Target, a bacterial anti-sigma factor antagonist or one domain of it: MEFKLEERSQGDVVVLDVRGNLDVQSAPTLKVRLDSLVNFGHQKIVLNLSDVGFIDSTGVGSLIYAQKIINPIKGGLRIIGITPRNLNVFSVMNLTDVFSIMKTEEAAVGSFHRDDSTVH

Starting design, a 94-residue minibinder: MISLKELVKLIEEAVKKAKTKDIEEALEEIKKVLKENGYGHLRLELDESYTVQRKNGGILNIDLYKIKDENGRIVAVALITDGDNSAYVTPLDQ

Predicted complex (target, then binder):
């Protein structure tokens, strides 16, 4: 399957659907898209990895790059849909405490709006 | 001929032996182990270096290396972190 990136908006949150393998050949495409999103002022980004098959060392590097360039003070990066196989890569590398990994898109989007939303 | 399975194993074991608190020490151990096992012709070239903050505090340094043969062909990529005896090596041959 060809590597593909699709953008969706949930208010001020961009959800980026990643499809295919994240590896030495596709990682540059992800980095360029993330640079574009940040340069256009997007600060709240969700990466949906549910259709990602294989993540190699370069692919992990591209996710670390994403974590670095997206300002956590004004928003940050959230990861959803990571398969158990790919999550194991993060666990072996002790990277699970670097990323904000969420169970659902709703949880990830909601995490950016978890400010002091008191009962109205 | 490069046994990619053996290469991965050797690099991962070398990182654990080097007490990965210092990536330079891990690199020295990797080069030593590769030379001892017939892979002394491979070169490790730094591709990217990152510094990221852990959620629990503290800093994680992460280097990504391309491992090249004598002809400059990339045969593997290694991601190495400090402080955790961790490496993730992905063979790229074929």
């Amino acid at each position: 399957m060809e590597f593909k990136l699709e953008e969706r908006s949930q208010g001020d949150v961009v959800v980026l659907d990643v499809r295919g393998n994240l590896d030495v050949q596709s990682a540059p495409t992800l980095k360029v898209r993330l640079d574009s999103l940040v340069n256009f002022g997007h600060q709240k980004i969700v990466l949906n990895l549910s259709d990602v098959g294989f993540i190699d060392s370069t692919g992990v590097g591209s996710l670390i790059y994403a974590q670095k360039i997206i300002n956590p003070i004004k928003g940050g990066l959230r990861i959803i849909g990571i398969t158990p196989r790919n999550l194991n890569v993060f666990s072996v590398m002790n990277l699970t405490d670097v990323f904000s990994i969420m169970k659902t898109e709703e949880a990830a989007v909601g995490s950016f709006h978890r400010d002091d939303s008191t009962v109205h | 001929m490069i046994s990619l399975k053996e290469l991965v194993k050797l690099i991962e074991e070398a990182v654990k032996k080097a007490k990965t608190k210092d990536i330079e020490e891990a690199l020295e151990e990797i080069k030593k182990v590769l030379k001892e096992n017939g892979y002394g012709h491979l070169r490790l070239e730094l591709d990217e270096s990152y510094t990221v903050q852990r959620k629990n505090g503290g800093i994680l340094n992460i280097d990504l290396y391309k491992i090249k043969d004598e002809n400059g062909r990339i045969v593997a990529v290694a991601l190495i972190t400090d402080g955790d005896n961790s490496a993730y090596v992905t063979p790229l041959d074929q």

The binder lays a four-stranded sheet against the target. The site includes helical residues Ser57, Val60, Ile64, Tyr65 and Met93, flanked by Lys31 and the loops carrying Asp56 and Asp97. All structures and binding changes here are computed, and none has been checked by measurement.

The first step is Glu48→Lys + Tyr50→Phe + Ala87→Glu. Glu48 forms a salt bridge with target Lys31, while Tyr50 hydrogen-bonds to that lysine and rests on target Ile64 and Tyr65. Ala87 grazes target Met93. Predicted affinity is far lower than the starting design's, and no reliable pose emerges. Facing one lysine with another is a plausible cause, though the substitutions cannot be separated.

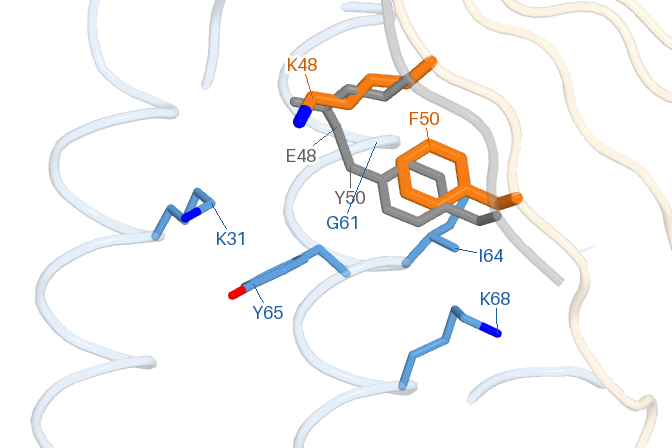
Tyr50→Phe and Glu48→Lys near target Lys31, Ile64 and Tyr65, with old side chains gray, new ones orange and target residues blue. These views use one predicted model apiece and draw its polar contacts as dashes; only those that persist from model to model count as bonds in the text.

Next comes Tyr50→Phe + Leu92→Val. Tyr50 has the contacts just described, and Leu92 touches target Val24. This is probably a better binder, and it becomes the best design so far. Phe50 gives up the hydrogen bond but covers target Gly61, Ile64 and Tyr65, while Val92 keeps its contact. Binder Leu79 also reaches target Ile64 and Met93, so closer nonpolar packing may explain the gain.

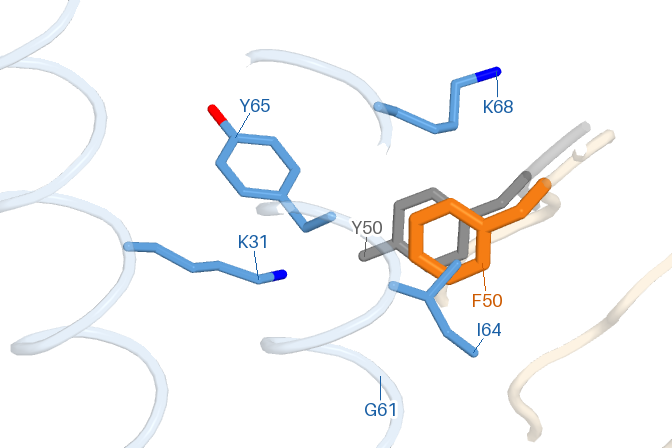
Tyr50→Phe beside target Lys31, Gly61, Ile64 and Tyr65.

In Lys55→Asn + Ala87→Phe + Thr90→Tyr, Lys55 starts out bonded to the backbone of target Asp97 and Phe99, and Ala87 skims target Met93. Thr90 hydrogen-bonds to target Ser57 and touches Phe54 and Asp56. Computed affinity drops sharply. Asn55 keeps the backbone bonds and Phe87 finds no lasting partner. Tyr90 makes no bond to Ser57, and binder Val77 loses its own, which suggests the bulky ring disturbs this polar spot.

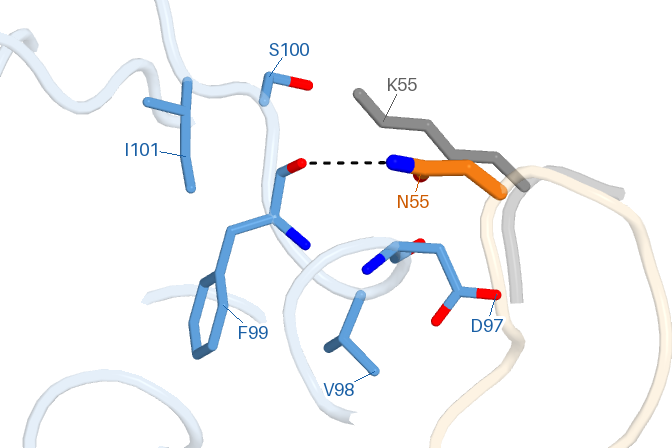
Lys55→Asn beside target Asp97, Phe99 and Ser100.

Phe50→Tyr + Arg54→Leu + Leu79→Asp alters the ring on target Ile64 and Tyr65, a salt bridge to target Asp97, and a leucine lying on target Val60, Ile64 and Met93. With these substitutions, modelled binding appears greatly diminished. No dependable pose remains. Burying an aspartate among nonpolar side chains is likely costly, and the missing salt bridge may add to that.

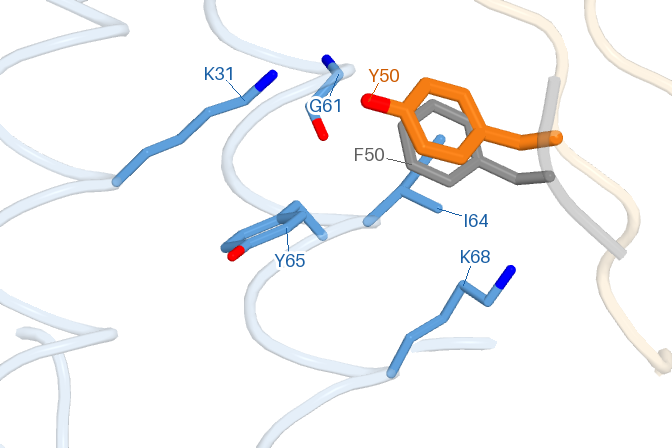
Phe50→Tyr near target Lys31, Ile64 and Tyr65.

The following step is Val52→Met + Leu60→Ile + Tyr88→Pro. Val52 touches target Val98, and Leu60 brushes target Asn94, Leu95 and Val98. Tyr88 bonds to the backbone of target Ile55 and spreads over Asp56, Ser57, Val60, Val89 and Met93. The variant is predicted to underperform the best design so far by a wide margin. Met52 gains contacts and Ile60 changes little, but Pro88 retains only the packing on Met93 and a backbone bond to Ser57. Losing the ring is the likeliest cause, and proline also suits strands poorly.

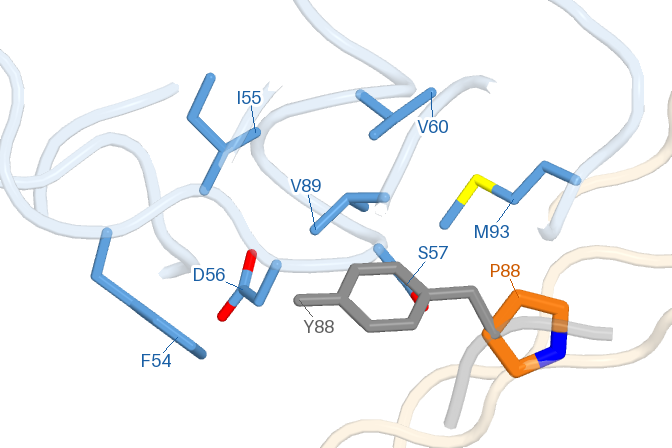
Tyr88→Pro among target Ile55, Ser57, Val60, Val89 and Met93.

Val77→Asn + Thr90→Tyr changes two residues that hydrogen-bond to target Ser57, Val77 through its backbone. The prediction is much worse, with no trustworthy pose. That leaves no contacts to interpret, though Tyr90 is shared with an earlier setback.

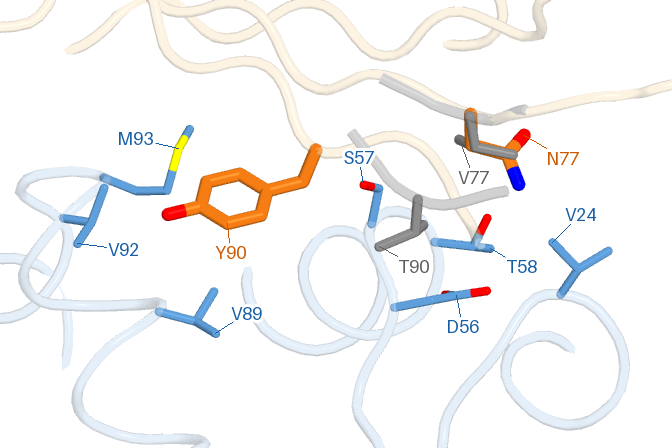
Thr90→Tyr and Val77→Asn, laid onto the earlier design's pose, near target Asp56, Ser57 and Thr58.

Glu48→His + Phe50→Tyr + Ala78→Phe involves the salt bridge to target Lys31, the ring over target Gly61, Ile64 and Tyr65, and an alanine just within reach of target Ser57. Predicted affinity is lower than that of the best design so far. His48 has no stable contact, Tyr50 misses Tyr65, and Phe78 still only grazes Ser57. The lost charge pair and thinner packing probably both matter.

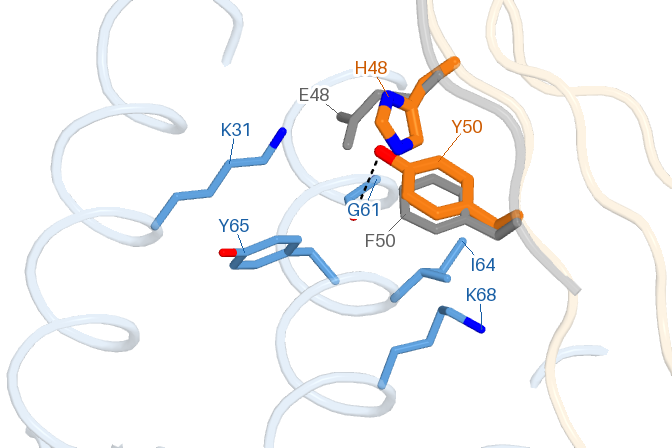
Phe50→Tyr and Glu48→His near target Lys31, Ile64 and Tyr65.

In Lys66→Tyr + Thr90→Tyr, the lysine has no regular partner, and the threonine bonds to target Ser57. This is expected to be a much worse binder. Tyr66 brushes target Val24 and Thr58, while Tyr90 sits on target Phe54 and Asp56 without the Ser57 bonds. Again, the ring seems a poor replacement for a small hydroxyl at this spot.

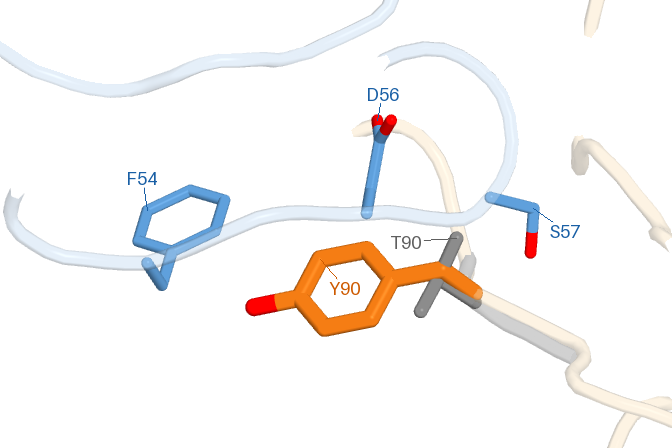
Thr90→Tyr beside target Phe54, Asp56 and Ser57.

Val77→Asn + Pro91→Leu replaces a valine that packs against and bonds to target Ser57, along with a proline that makes no lasting contact. Computed affinity increases, making this the best design so far. Asn77 keeps the backbone bond and adds a hydrogen bond to target Thr58, as suits an amide among hydroxyls. Leu91 stays off the target, but removing proline may relax its strand, so either substitution could be responsible.

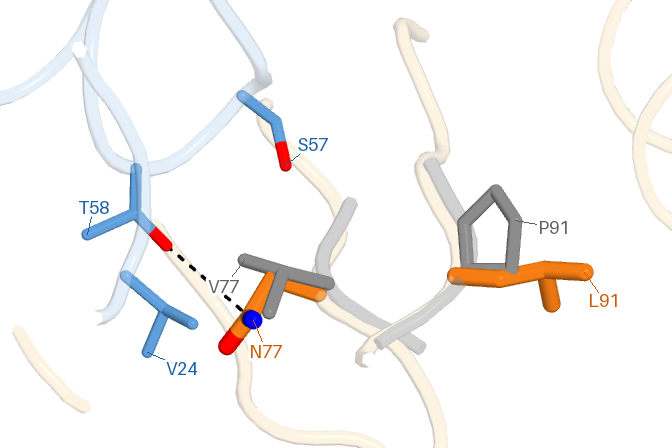
Val77→Asn and Pro91→Leu near target Val24, Ser57 and Thr58.

Then comes Thr20→Ala + Tyr88→Ala + Thr90→Tyr. Thr20 is off the interface, Tyr88 fills the pocket around target Val60, Val89 and Met93, and Thr90 bonds to target Ser57. Modelled binding appears enhanced, and all three are carried forward. Ala88 touches only Met93, and Ala20 nothing. Tyr90 inherits the old tyrosine's pocket and its bond to the backbone of target Ile55, as though the strand has slid by two residues.

The pocket seems to hold just one ring, which would explain why Tyr90 fares badly whenever Tyr88 is still present. Binder Leu60 also settles on target Asn94 and Leu95, although Arg54 loses its salt bridge.

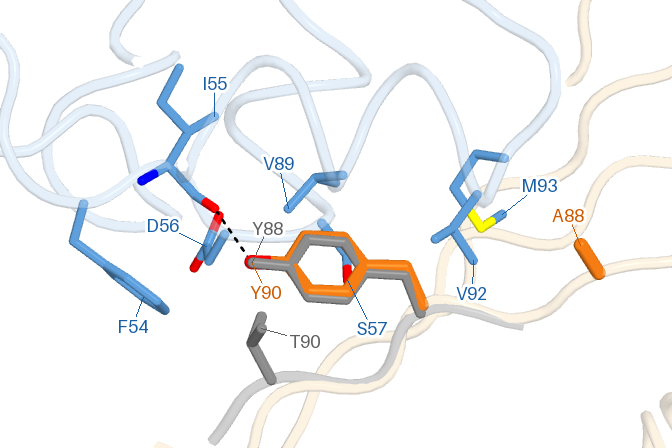
Thr90→Tyr and Tyr88→Ala, with the old binder laid onto the new pose, near target Ile55, Ser57, Val89 and Met93.

The next step is Thr51→Ser + Asn77→Leu + Val89→Tyr. Thr51 bonds through its backbone to target Lys68, Asn77 now hydrogen-bonds to target Asp56, Ser57 and Thr58, and binder Val89 skims target Met93. The variant is predicted to fall far short of the best design so far. Ser51 keeps its bond, Tyr89 has no firm contact, and Leu77 merely rests on Asp56. A leucine side chain cannot hydrogen-bond, so the lost network is the leading explanation.

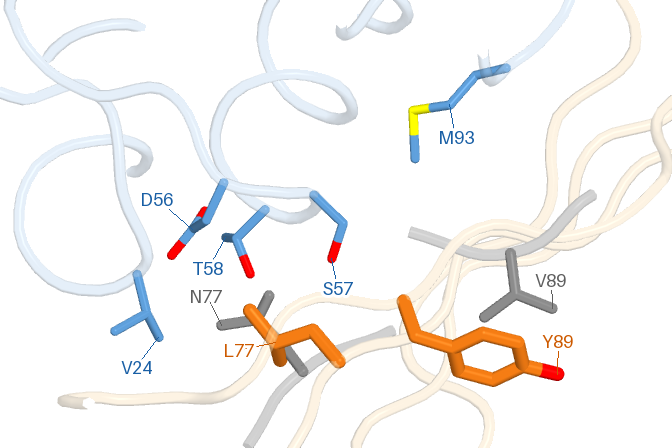
Asn77→Leu and Val89→Tyr near target Asp56, Ser57, Thr58 and Met93.

Leu44→Ile + Leu60→Ile changes one leucine with no regular contact and another lying on target Asn94 and Leu95. The two designs come out about equivalent in predicted binding, so the best design so far stays. Ile60 lets go of Leu95, but binder Ile62 and Thr81 pick it up, which may compensate.

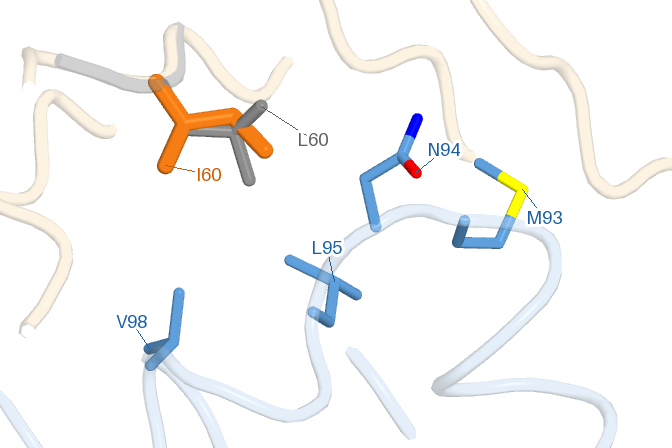
Leu60→Ile beside target Asn94, Leu95 and Val98.

Leu44→Ile + Val52→Met + Leu60→Ile repeats that pair and adds a substitution at the valine touching target Lys68 and Val98. Computed affinity is seemingly the same, and nothing is kept. Met52 reaches further, to target Ile64 and Gln67, yet the extra contact brings no evident benefit.

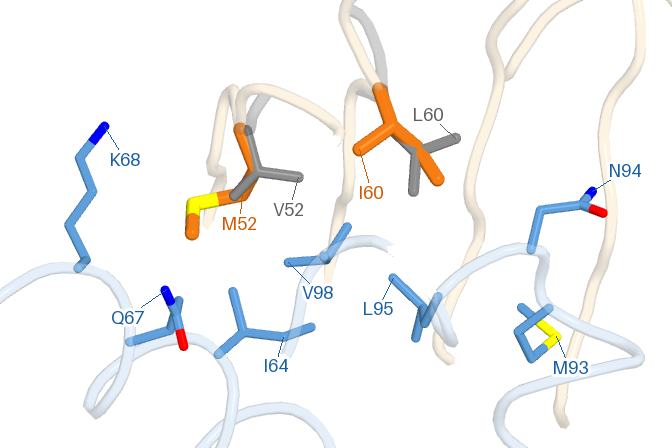
Val52→Met and Leu60→Ile near target Ile64, Gln67, Lys68, Asn94 and Val98.

Phe50→Ser + Val52→Trp alters the ring on target Ile64 and Tyr65 and the valine on target Lys68 and Val98. This is probably a worse binder. Ser50 scarcely reaches Ile64. Trp52 touches the same residues as methionine, but binder Thr51 and Lys55 lose backbone bonds to target Lys68 and Asp97. The small serine may leave a gap, while the large tryptophan may displace its neighbors.

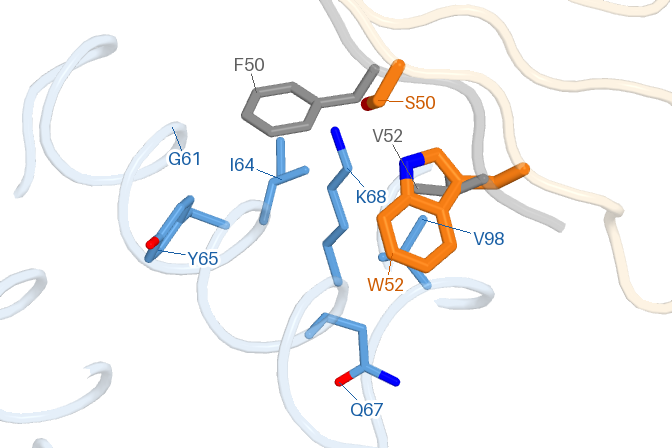
Val52→Trp and Phe50→Ser near target Ile64, Tyr65, Lys68 and Val98.

In Lys66→Tyr + Ala78→Leu, the lysine lacks a stable partner and the alanine grazes target Ser57. Predicted affinity is roughly maintained, and neither is adopted. Tyr66 brushes target Val24 and Thr58, and Leu78 remains marginal. This tolerance of Tyr66 points to Tyr90 as the trouble in their earlier pairing.

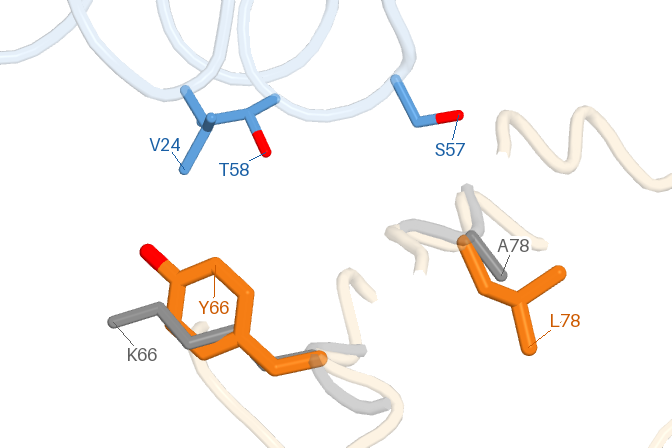
Lys66→Tyr and Ala78→Leu near target Val24, Ser57 and Thr58.

Asn85→Gly + Ser86→Arg changes two residues that have no lasting target contact in this pose. Modelled binding appears essentially unaffected, so the pair is left out. Neither replacement engages the target, which fits the neutral result.

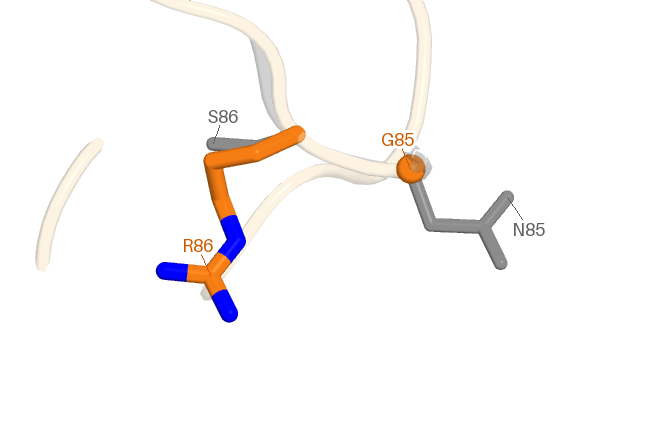
Asn85→Gly and Ser86→Arg, with no target residue close enough to draw.

The best design overall carries Thr20→Ala + Tyr50→Phe + Val77→Asn + Tyr88→Ala + Thr90→Tyr + Pro91→Leu + Leu92→Val. It is predicted to bind far better than the start, with a confidently modelled interface.

Final design: MISLKELVKLIEEAVKKAKAKDIEEALEEIKKVLKENGYGHLRLELDESFTVQRKNGGILNIDLYKIKDENGRIVANALITDGDNSAAVYLVDQ

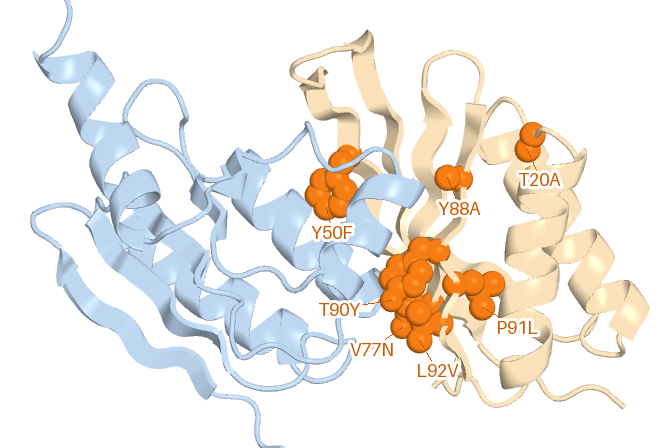
The whole final complex, with the target pale blue, the binder pale orange and side chains that differ from the start as orange spheres.

For this target, the predictions favor a single tyrosine in the pocket formed by Val60, Val89 and Met93, hydrogen-bonded to the Ile55 backbone. Here it comes from binder position 90, with a small residue at 88. They also favor a polar Asn77 against target Asp56, Ser57 and Thr58, and nonpolar Leu79 and Phe50 over the helical face around target Ile64. At the edges, the preferred designs keep an acidic Glu48 opposite target Lys31 and backbone bonds from binder residues 55 and 56 to target Asp97.

The things to avoid, judging from substitutions mostly made in combination, are an empty tyrosine pocket or two rings competing for it, a charge at binder position 79, a lysine at 48, a leucine at 77 and a small residue at 50. Extra bulk at 52, 66 or 78 brings no predicted gain.